The binder covers a patch of a bacterial Ner winged helix-turn-helix DNA-binding domain-containing protein where helices meet loops. This surface is rich in lysine and arginine, with a tryptophan, prolines and other nonpolar side chains among the positive charges.

Target sequence: MPSPATEPTDWHPEDIKAAVRKTGVTLTALAQRHGLAGSAVRVTLIKPWPRVEAIVAAHLGRRPQDIWPSRYDASGQPLRGRRPGTAQASRSPSSPHRQKRGAR

The starting design is an 83-residue minibinder: GLRPFSFAEIIEIMRADGAPQIAIDAVIAFDKDPTKENAKKMVDLMYYHLSFDAIDRIFGNGLDKSKMSDRAADIIIEVYEPD

Folding the sequences together gives this model.
Amino acid sequence: MPSPATEPTDWHPEDIKAAVRKTGVTLTALAQRHGLAGSAVRVTLIKPWPRVEAIVAAHLGRRPQDIWPSRYDASGQPLRGRRPGTAQASRSPSSPHRQKRGAR
Amino acid sequence: GLRPFSFAEIIEIMRADGAPQIAIDAVIAFDKDPTKENAKKMVDLMYYHLSFDAIDRIFGNGLDKSKMSDRAADIIIEVYEPD
């Protein structure tokens, strides 16, 4: 029952915010630099959003799966790969998403 | 750059993406009554049902500035990340 202590967990949202702020920019400024709504970085701390995750991770010098392991598979692809194509039509109904996906 | 979409345009994107009516109804409900509860329902259903391409189009461009853009983002953040 005890999981191995080395199982990766997502960074806490406050740690992500702090890491970005320590580089000298606000979360809003980071989003706006990339042509996004000013809240986009904060939203991705809560909801999965691979494009914005990649932006945050690159800014911190990390891969997105290093920050949000729960949102990516072992190959570094987002777990919720509903597009392109038939992901919705063939949605895995019982994937054990302990949480649905990839949030957080 | 990017321009925000109106609610009608957002619904068209959602329909083209194959979103179920329950998700579309949540957007309509938020348009009519922009409460925190309706924002949460709308965002939960969008993120559950839409492809990431549709999410990028809707949230990455911002929403219609007169009704939804920064105001909806502020409501979403407050609902999901209260201090």
């Amino acid at each position: 029952m005890p999981s191995p202590a080395t199982e990766p967990t997502d960074w806490h949202p406050e740690d992500i915010k702090a890491a970005v702020r320590k580089t000298g920019v606000t979360l809003t400024a980071l989003a706006q630099r990339h042509g996004l709504a000013g809240s986009a970085v904060r939203v991705t701390l809560i909801k999965p959003w691979p494009r914005v995750e990649a932006i945050v991770a690159a800014h911190l010098g990390r891969r997105p799966q290093d920050i949000w392991p729960s949102r990516y598979d072992a190959s570094g692809q987002p777990l919720r790969g509903r597009r392109p194509g038939t992901a919705q039509a063939s949605r895995s109904p019982s994937s054990p998403h302990r949480q649905k996906r990839g949030a957080r | 750059g990017l321009r925000p979409f109106s609610f009608a345009e957002i619904i068209e994107i959602m329909r083209a993406d194959g979103a179920p009516q329950i998700a579309i109804d949540a957007v309509i409900a938020f348009d009519k009554d922009p409460t925190k509860e309706n924002a949460k329902k709308m965002v939960d259903l969008m993120y559950y049902h839409l492809s990431f391409d549709a999410i990028d189009r809707i949230f990455g461009n911002g929403l219609d500035k007169s009704k939804m853009s920064d105001r909806a983002a502020d409501i979403i953040i407050e609902v999901y990340e209260p201090d």

All structures and binding outcomes described here are computed, and none is measured. Each trial edits the binder and is compared with the baseline, the best design up to that point.

## Trial 1: Y48Q+I55M

Binder Y48, in helix 3, grazes target R82, and binder I55, in helix 4, rests on target W49. What does Y48Q+I55M do?

Predicted binding is much weaker, so the starting design remains the baseline. The variant has no reliable placement on the target. Flexible methionine may fit the tryptophan less well than branched isoleucine, but either edit could be responsible.

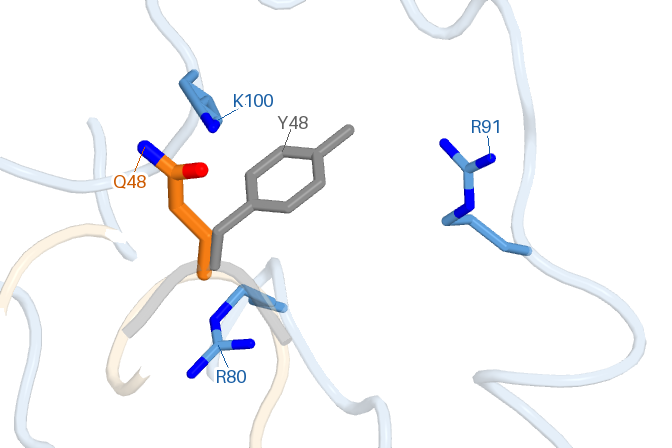
Y48Q is overlaid on the earlier pose with target R80, R91 and K100, the old side chain in gray, the new one in orange and target residues in blue. Throughout, dashed lines are the polar contacts of just the one model drawn; the text counts only contacts that most of the models share.

## Trial 2: Y47F+A73R

In helix 3, binder Y47 lies against target K47 and P48 and makes a backbone hydrogen bond to target R80. In helix 5, binder A73 brushes target S39. How does Y47F+A73R fare?

Predicted affinity rises sharply, and both edits enter the baseline. In a shifted pose, F47 meets target V43, K47 and W49, while R73 has no lasting contact. Binder L2, V43 and E81 gain contacts, and binder F52 and I77 each lose one. Removing the hydroxyl may let the ring settle on nonpolar surface, though R73 could contribute indirectly.

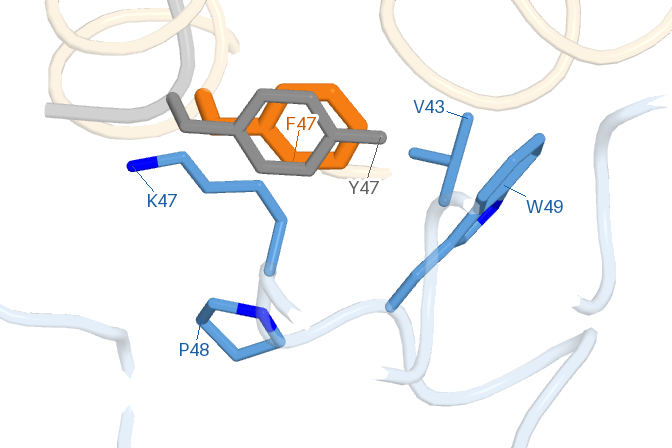
Y47F is shown with target V43, K47, P48 and W49.

## Trial 3: Y48Q+D56I

Binder Y48 now leans on target R82 and P84. Binder D56, in helix 4, hydrogen-bonds to target W49 and touches target R51. What follows from Y48Q+D56I?

The pair is predicted to be severely damaging and is dropped. No dependable pose emerges. Isoleucine can neither accept the tryptophan's hydrogen bond nor complement the arginine's charge, a plausible cause, although Y48Q may share the blame.

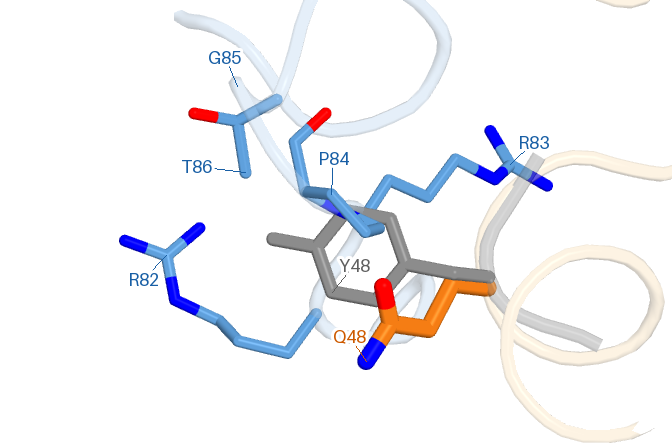
Y48Q is overlaid on the earlier pose beside target R82, R83 and P84.

## Trial 4: D56M+F59M

Binder D56 and F59 both reach target W49 from helix 4, one with a hydrogen bond and the other with its ring. What happens with D56M+F59M?

The variant greatly underperforms in silico, and the baseline stands. Its position on the target is uncertain. Methionine offers neither a carboxylate nor a flat aromatic face, so both holds on the tryptophan may suffer.

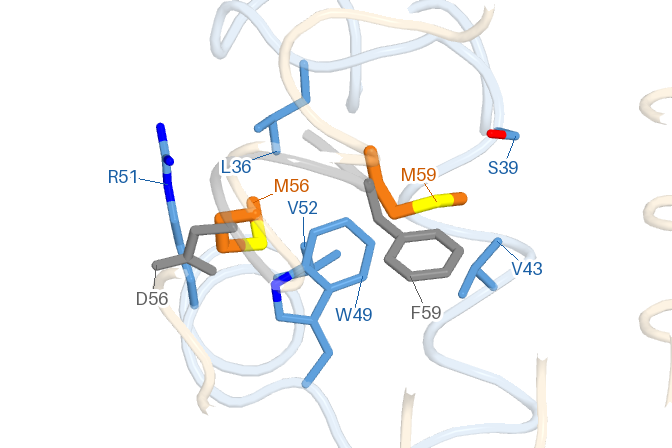
D56M+F59M is overlaid on the earlier pose near target L36, V43, W49 and R51.

## Trial 5: L2F+D83Q

In the binder's terminal loops, L2 sits against target L36 and A37, while D83 skims target K17 and R42. Where does L2F+D83Q lead?

Predicted affinity falls, and neither edit is kept. F2 makes no stable contact, and Q83 only brushes target K17. The larger, rigid ring may not fit where leucine does.

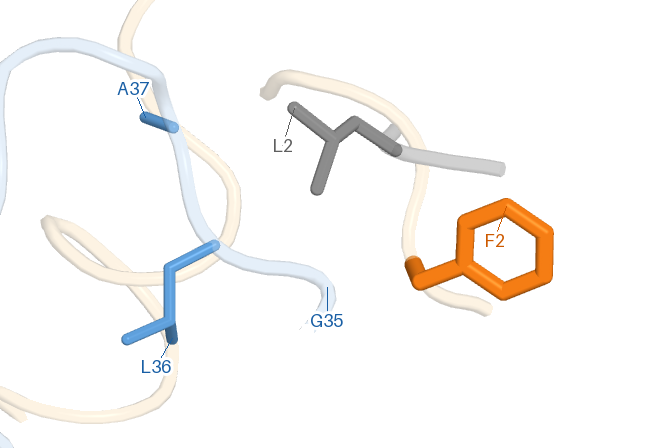
L2F appears with target G35, L36 and A37.

## Trial 6: F59L+G60Y

Binder F59 rests on target W49, and its helix 4 neighbour G60 shares a backbone-to-backbone hydrogen bond with target A37. What is the effect of F59L+G60Y?

It is expected to reduce affinity greatly and is set aside. L59 still reaches target W49, but Y60 lies on target G35 and L36 without the hydrogen bond. The pose shifts, and binder L2 and V43 lose their contacts. Tyrosine's bulk probably prevents the close approach that glycine allows, and losing the ring at 59 may add to the cost.

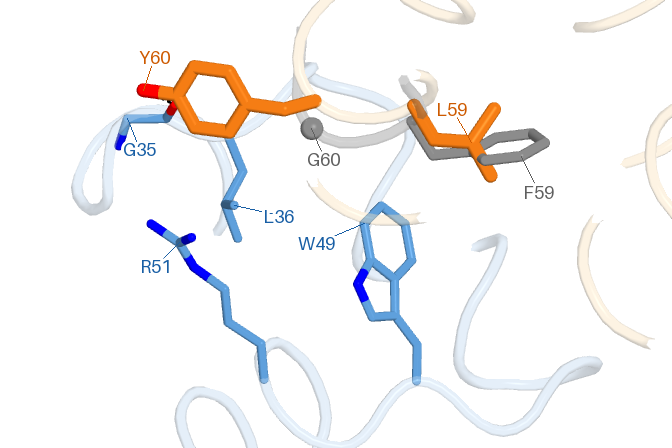
F59L+G60Y is shown with target G35, L36, W49 and R51.

## Trial 7: L2Y+F59V

With binder L2 on target L36 and A37, and binder F59 on target W49, how does L2Y+F59V compare?

Predicted binding is far weaker, leaving the baseline unchanged. Y2 finds no steady partner, while V59 still touches the tryptophan. Binder D64 gains contacts with target A37 and G38, but binder V43 and E81 lose theirs. Valine likely covers less of the tryptophan, compounding the loss of the leucine's packing.

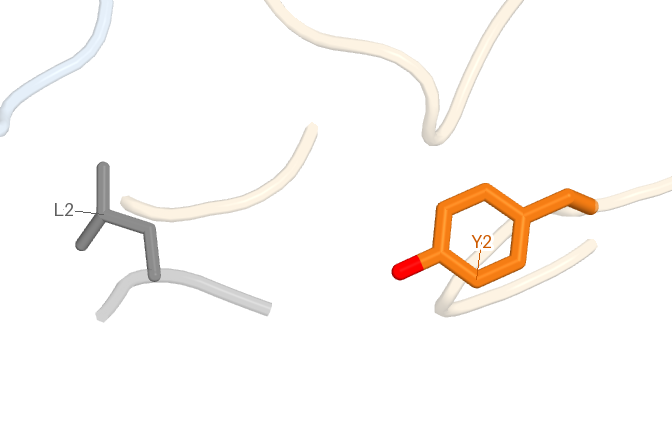
L2Y is shown with the old binder overlaid on the new pose and no target residue close enough to draw.

## Trial 8: L2F+P82E

Binder P82, in the C-terminal loop, lies against target R42, and binder L2 touches target L36 and A37. What comes of L2F+P82E?

Predicted affinity falls steeply, and the pair is discarded. F2 merely grazes target G35, and E82 hardly reaches target R42 despite their opposite charges. Trial 5 shares L2F and loses less, which suggests that P82E costs more than D83Q, perhaps because proline holds the loop in shape.

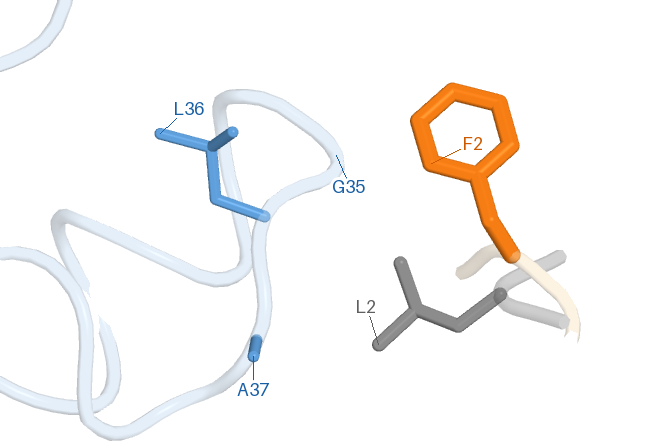
L2F is drawn beside target G35, L36 and A37.

## Trial 9: Y48K+L50Y

Binder Y48 contacts target R82 and P84, and the binder's loop residue L50 lightly touches target R83. What does Y48K+L50Y bring?

The edits are predicted to be highly damaging and are not carried forward. There is no trustworthy pose to inspect. The target's arginines may repel the lysine, though the tyrosine could also disturb the binder's loop.

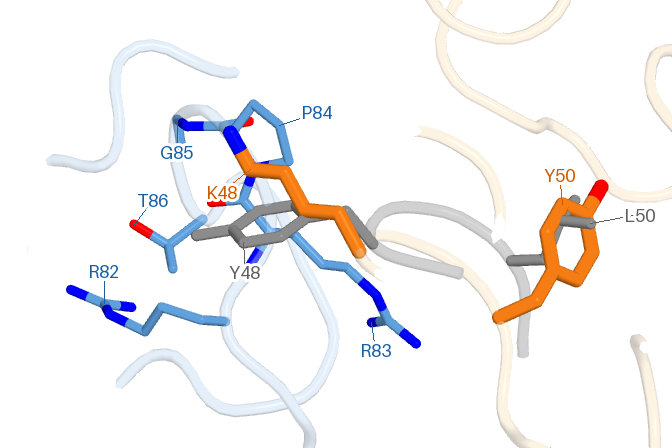
Y48K+L50Y is overlaid on the earlier pose near target R82, R83 and P84.

## Trial 10: L2S+E81N

Binder E81, in the C-terminal loop, rests on target S39, while binder L2 covers target L36 and A37. How does the design respond to L2S+E81N?

It underperforms by a wide margin in silico, so the baseline holds. The pose shifts and N81 hydrogen-bonds to target R42, but S2 has no persistent contact and binder V43 leaves target K47. Serine is probably too small and polar to replace leucine, and losing a negative charge may also hurt on this basic surface.

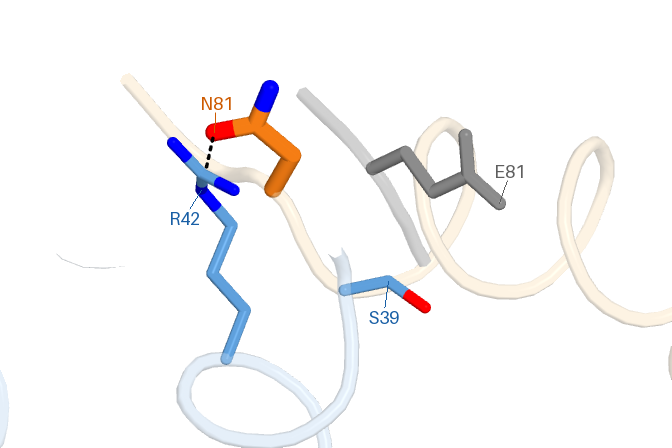
E81N is shown with target S39 and R42.

## Trial 11: Y48E+F52Q

Binder Y48 lies on target R82 and P84, and binder F52, in helix 4, on target P50. What happens when Y48E+F52Q replaces both rings?

Predicted binding is stronger, and this variant becomes the baseline. E48 has no steady contact, while Q52 meets target R80. In the shifted pose, binder F47 and L50 gain backbone hydrogen bonds to that arginine. These bonds and a general attraction between glutamate and the basic target may explain the gain, but neither edit is tested alone.

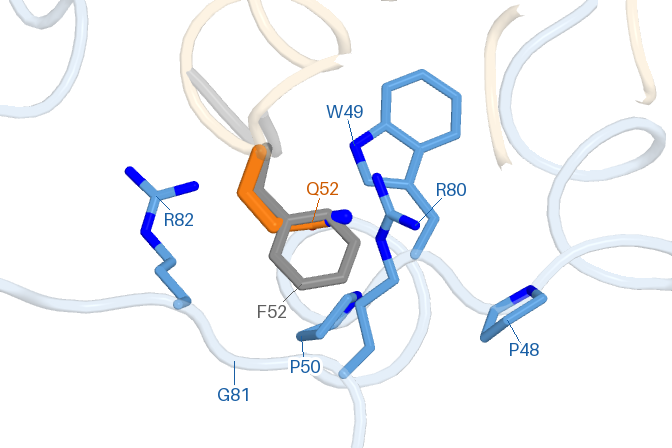
F52Q is shown near target P50, R80 and G81, with the old binder overlaid on the new pose.

## Trial 12: F47Y+E81I

Binder F47 touches target V43, K47 and W49 and has its backbone hydrogen bond to target R80. Binder E81 now just brushes target R42. What is the result of F47Y+E81I?

The pair is expected to reduce affinity sharply and is left behind. The binder cannot be placed with confidence. The restored hydroxyl may suit the nonpolar contacts poorly, while isoleucine removes a negative charge near an arginine.

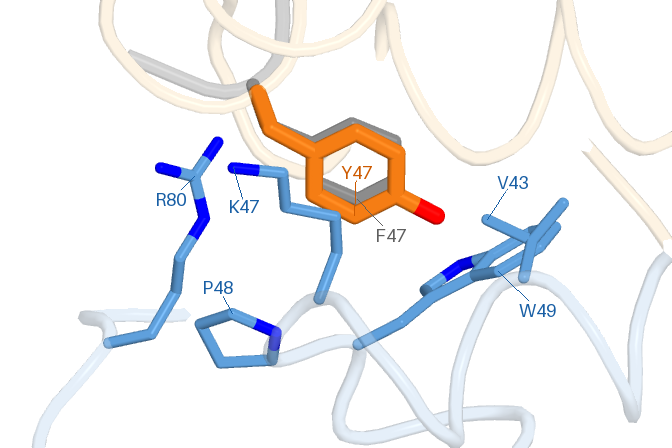
F47Y is overlaid on the earlier pose with target V43, K47, W49 and R80.

## Trial 13: V43Y+H49Y

In helix 3, binder V43 touches target K47, whereas binder H49 has no regular partner. What does V43Y+H49Y do?

It is predicted to be advantageous, and both edits join the baseline. Y43 lies against target K47, and Y49 grazes target R80. As the pose shifts, binder L2 reaches target G35 and binder Q52 reaches target P50 and G81, while binder F47 leaves target V43. The ring at 43 may cover more of the lysine's hydrocarbon stem, though the credit cannot be divided between the edits.

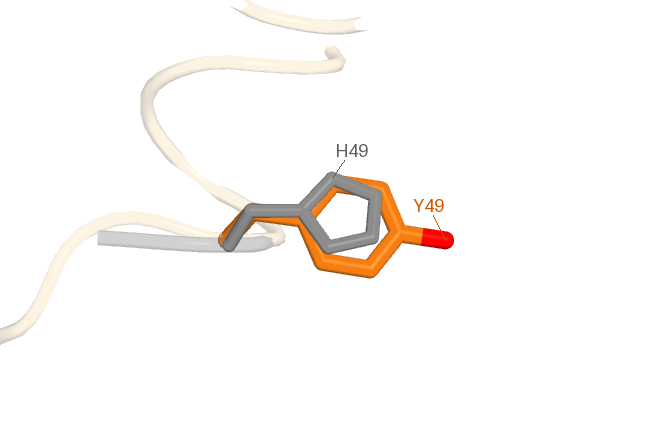
H49Y is shown with the old binder overlaid on the new pose and no target residue within drawing range.

## Trial 14: D44E+F47I

Binder D44, in helix 3, forms a salt bridge with target K47. Binder F47 rests on the same lysine and has a backbone hydrogen bond to target R80. How does D44E+F47I fare?

Predicted affinity falls a long way, and the baseline is retained. The binder adopts a different pose, with E44 lacking stable contact. I47 touches target V43, I46 and K47, and its backbone hydrogen bond goes to that lysine. Preserving charge and nonpolar character is apparently not enough when length and shape change.

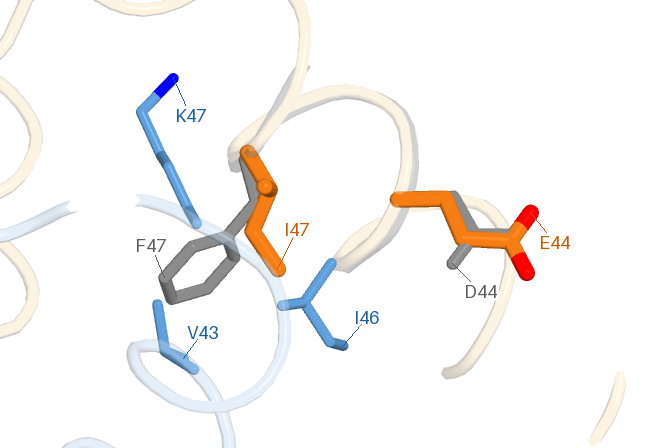
D44E+F47I is shown with target V43, I46 and K47, the old binder overlaid on the new pose.

## Trial 15: E48W+F59Y

Binder E48 skims target R80, and binder F59 sits on target W49. What follows from E48W+F59Y?

The edits are predicted to be tolerated, with about the same binding, and the baseline stays. In a shifted pose, Y59 keeps the tryptophan contact. W48 lies along target R91, S92 and P93 and hydrogen-bonds to that arginine's backbone, while binder Q52 loses target G81. An aromatic ring at 59 seems to preserve the fit, but the contacts do not explain why the added packing brings no gain.

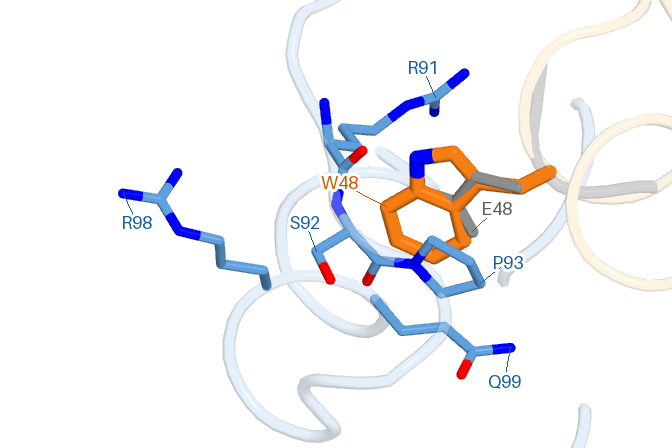
E48W is shown with target R91, S92 and P93, the old binder overlaid on the new pose.

## Trial 16: E81Y+D83W

Binder E81 contacts target S39, and binder D83 makes a backbone hydrogen bond to target K17. Where does E81Y+D83W lead?

Predicted binding is much weaker, and the edits are dropped. Y81 only brushes target R42, and W83 has no lasting contact. Binder F47 and Y80 gain target V43, but binder L2, Q52 and P82 each lose a contact. Bulky neutral rings probably suit this basic region less well than an acidic tail does.

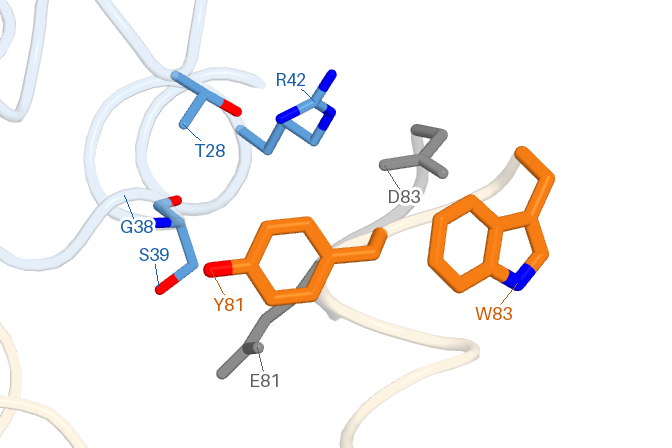
E81Y+D83W is shown with target T28, G38, S39 and R42, the old binder overlaid on the new pose.

## Trial 17: F47Y+S51Q

Binder F47 engages target K47 and R80, and the binder's loop residue S51 grazes target R83. How does F47Y+S51Q compare?

It underperforms in silico and is not kept. The pose shifts, yet Y47 retains the same contacts, and Q51 lightly touches target R80. The contacts do not explain the loss, though it agrees with the other comparisons of tyrosine and phenylalanine at 47.

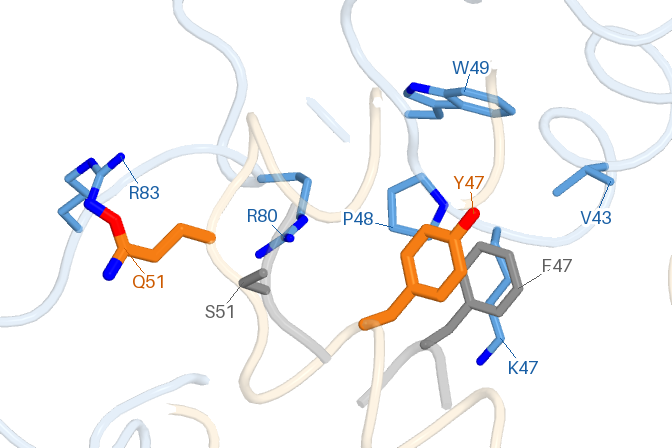
F47Y+S51Q appears with target K47, W49, R80 and R83.

## The resulting design

The best design overall comes from trial 13 and carries V43Y+Y47F+Y48E+H49Y+F52Q+A73R. Its predicted binding is far stronger than that of the start, and its interface is modelled with confidence.

Final sequence: GLRPFSFAEIIEIMRADGAPQIAIDAVIAFDKDPTKENAKKMYDLMFEYLSQDAIDRIFGNGLDKSKMSDRARDIIIEVYEPD

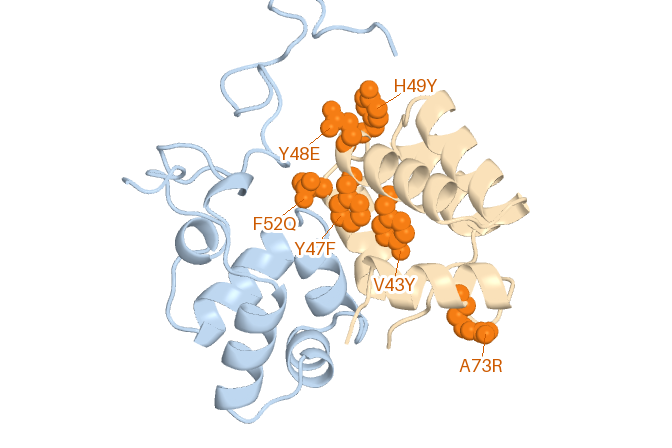
The whole final complex shows the target in pale blue and the binder in pale orange, with side chains that differ from the start as orange spheres.

What, then, does this target want from a binder? Because the edits come in pairs, each preference is an inference.

Around target W49, the predictions favor a binder helix with nonpolar I55, hydrogen-bonding D56 and an aromatic ring at 59, either phenylalanine or tyrosine. Nearby, they favor binder G60 for its backbone bond to target A37, and binder L2 against target G35, L36 and A37.

Around target K47, they favor the short acid of binder D44 flanked by binder Y43 and F47. Toward the target's arginine-rich loop, they favor binder E48 together with Q52, although 48 also accommodates tryptophan alongside F59Y. At the binder's C-terminus, Y80 and P82 cover target I46, and the predictions favor keeping binder E81 and D83 acidic.

The edits to avoid, by these predictions, are those that remove the ring at binder position 59, make 56 nonpolar, add bulk at 60, put a ring or serine at 2, replace F47 with tyrosine or isoleucine, put lysine or glutamine at 48, or strip the tail of its proline or its negative charges.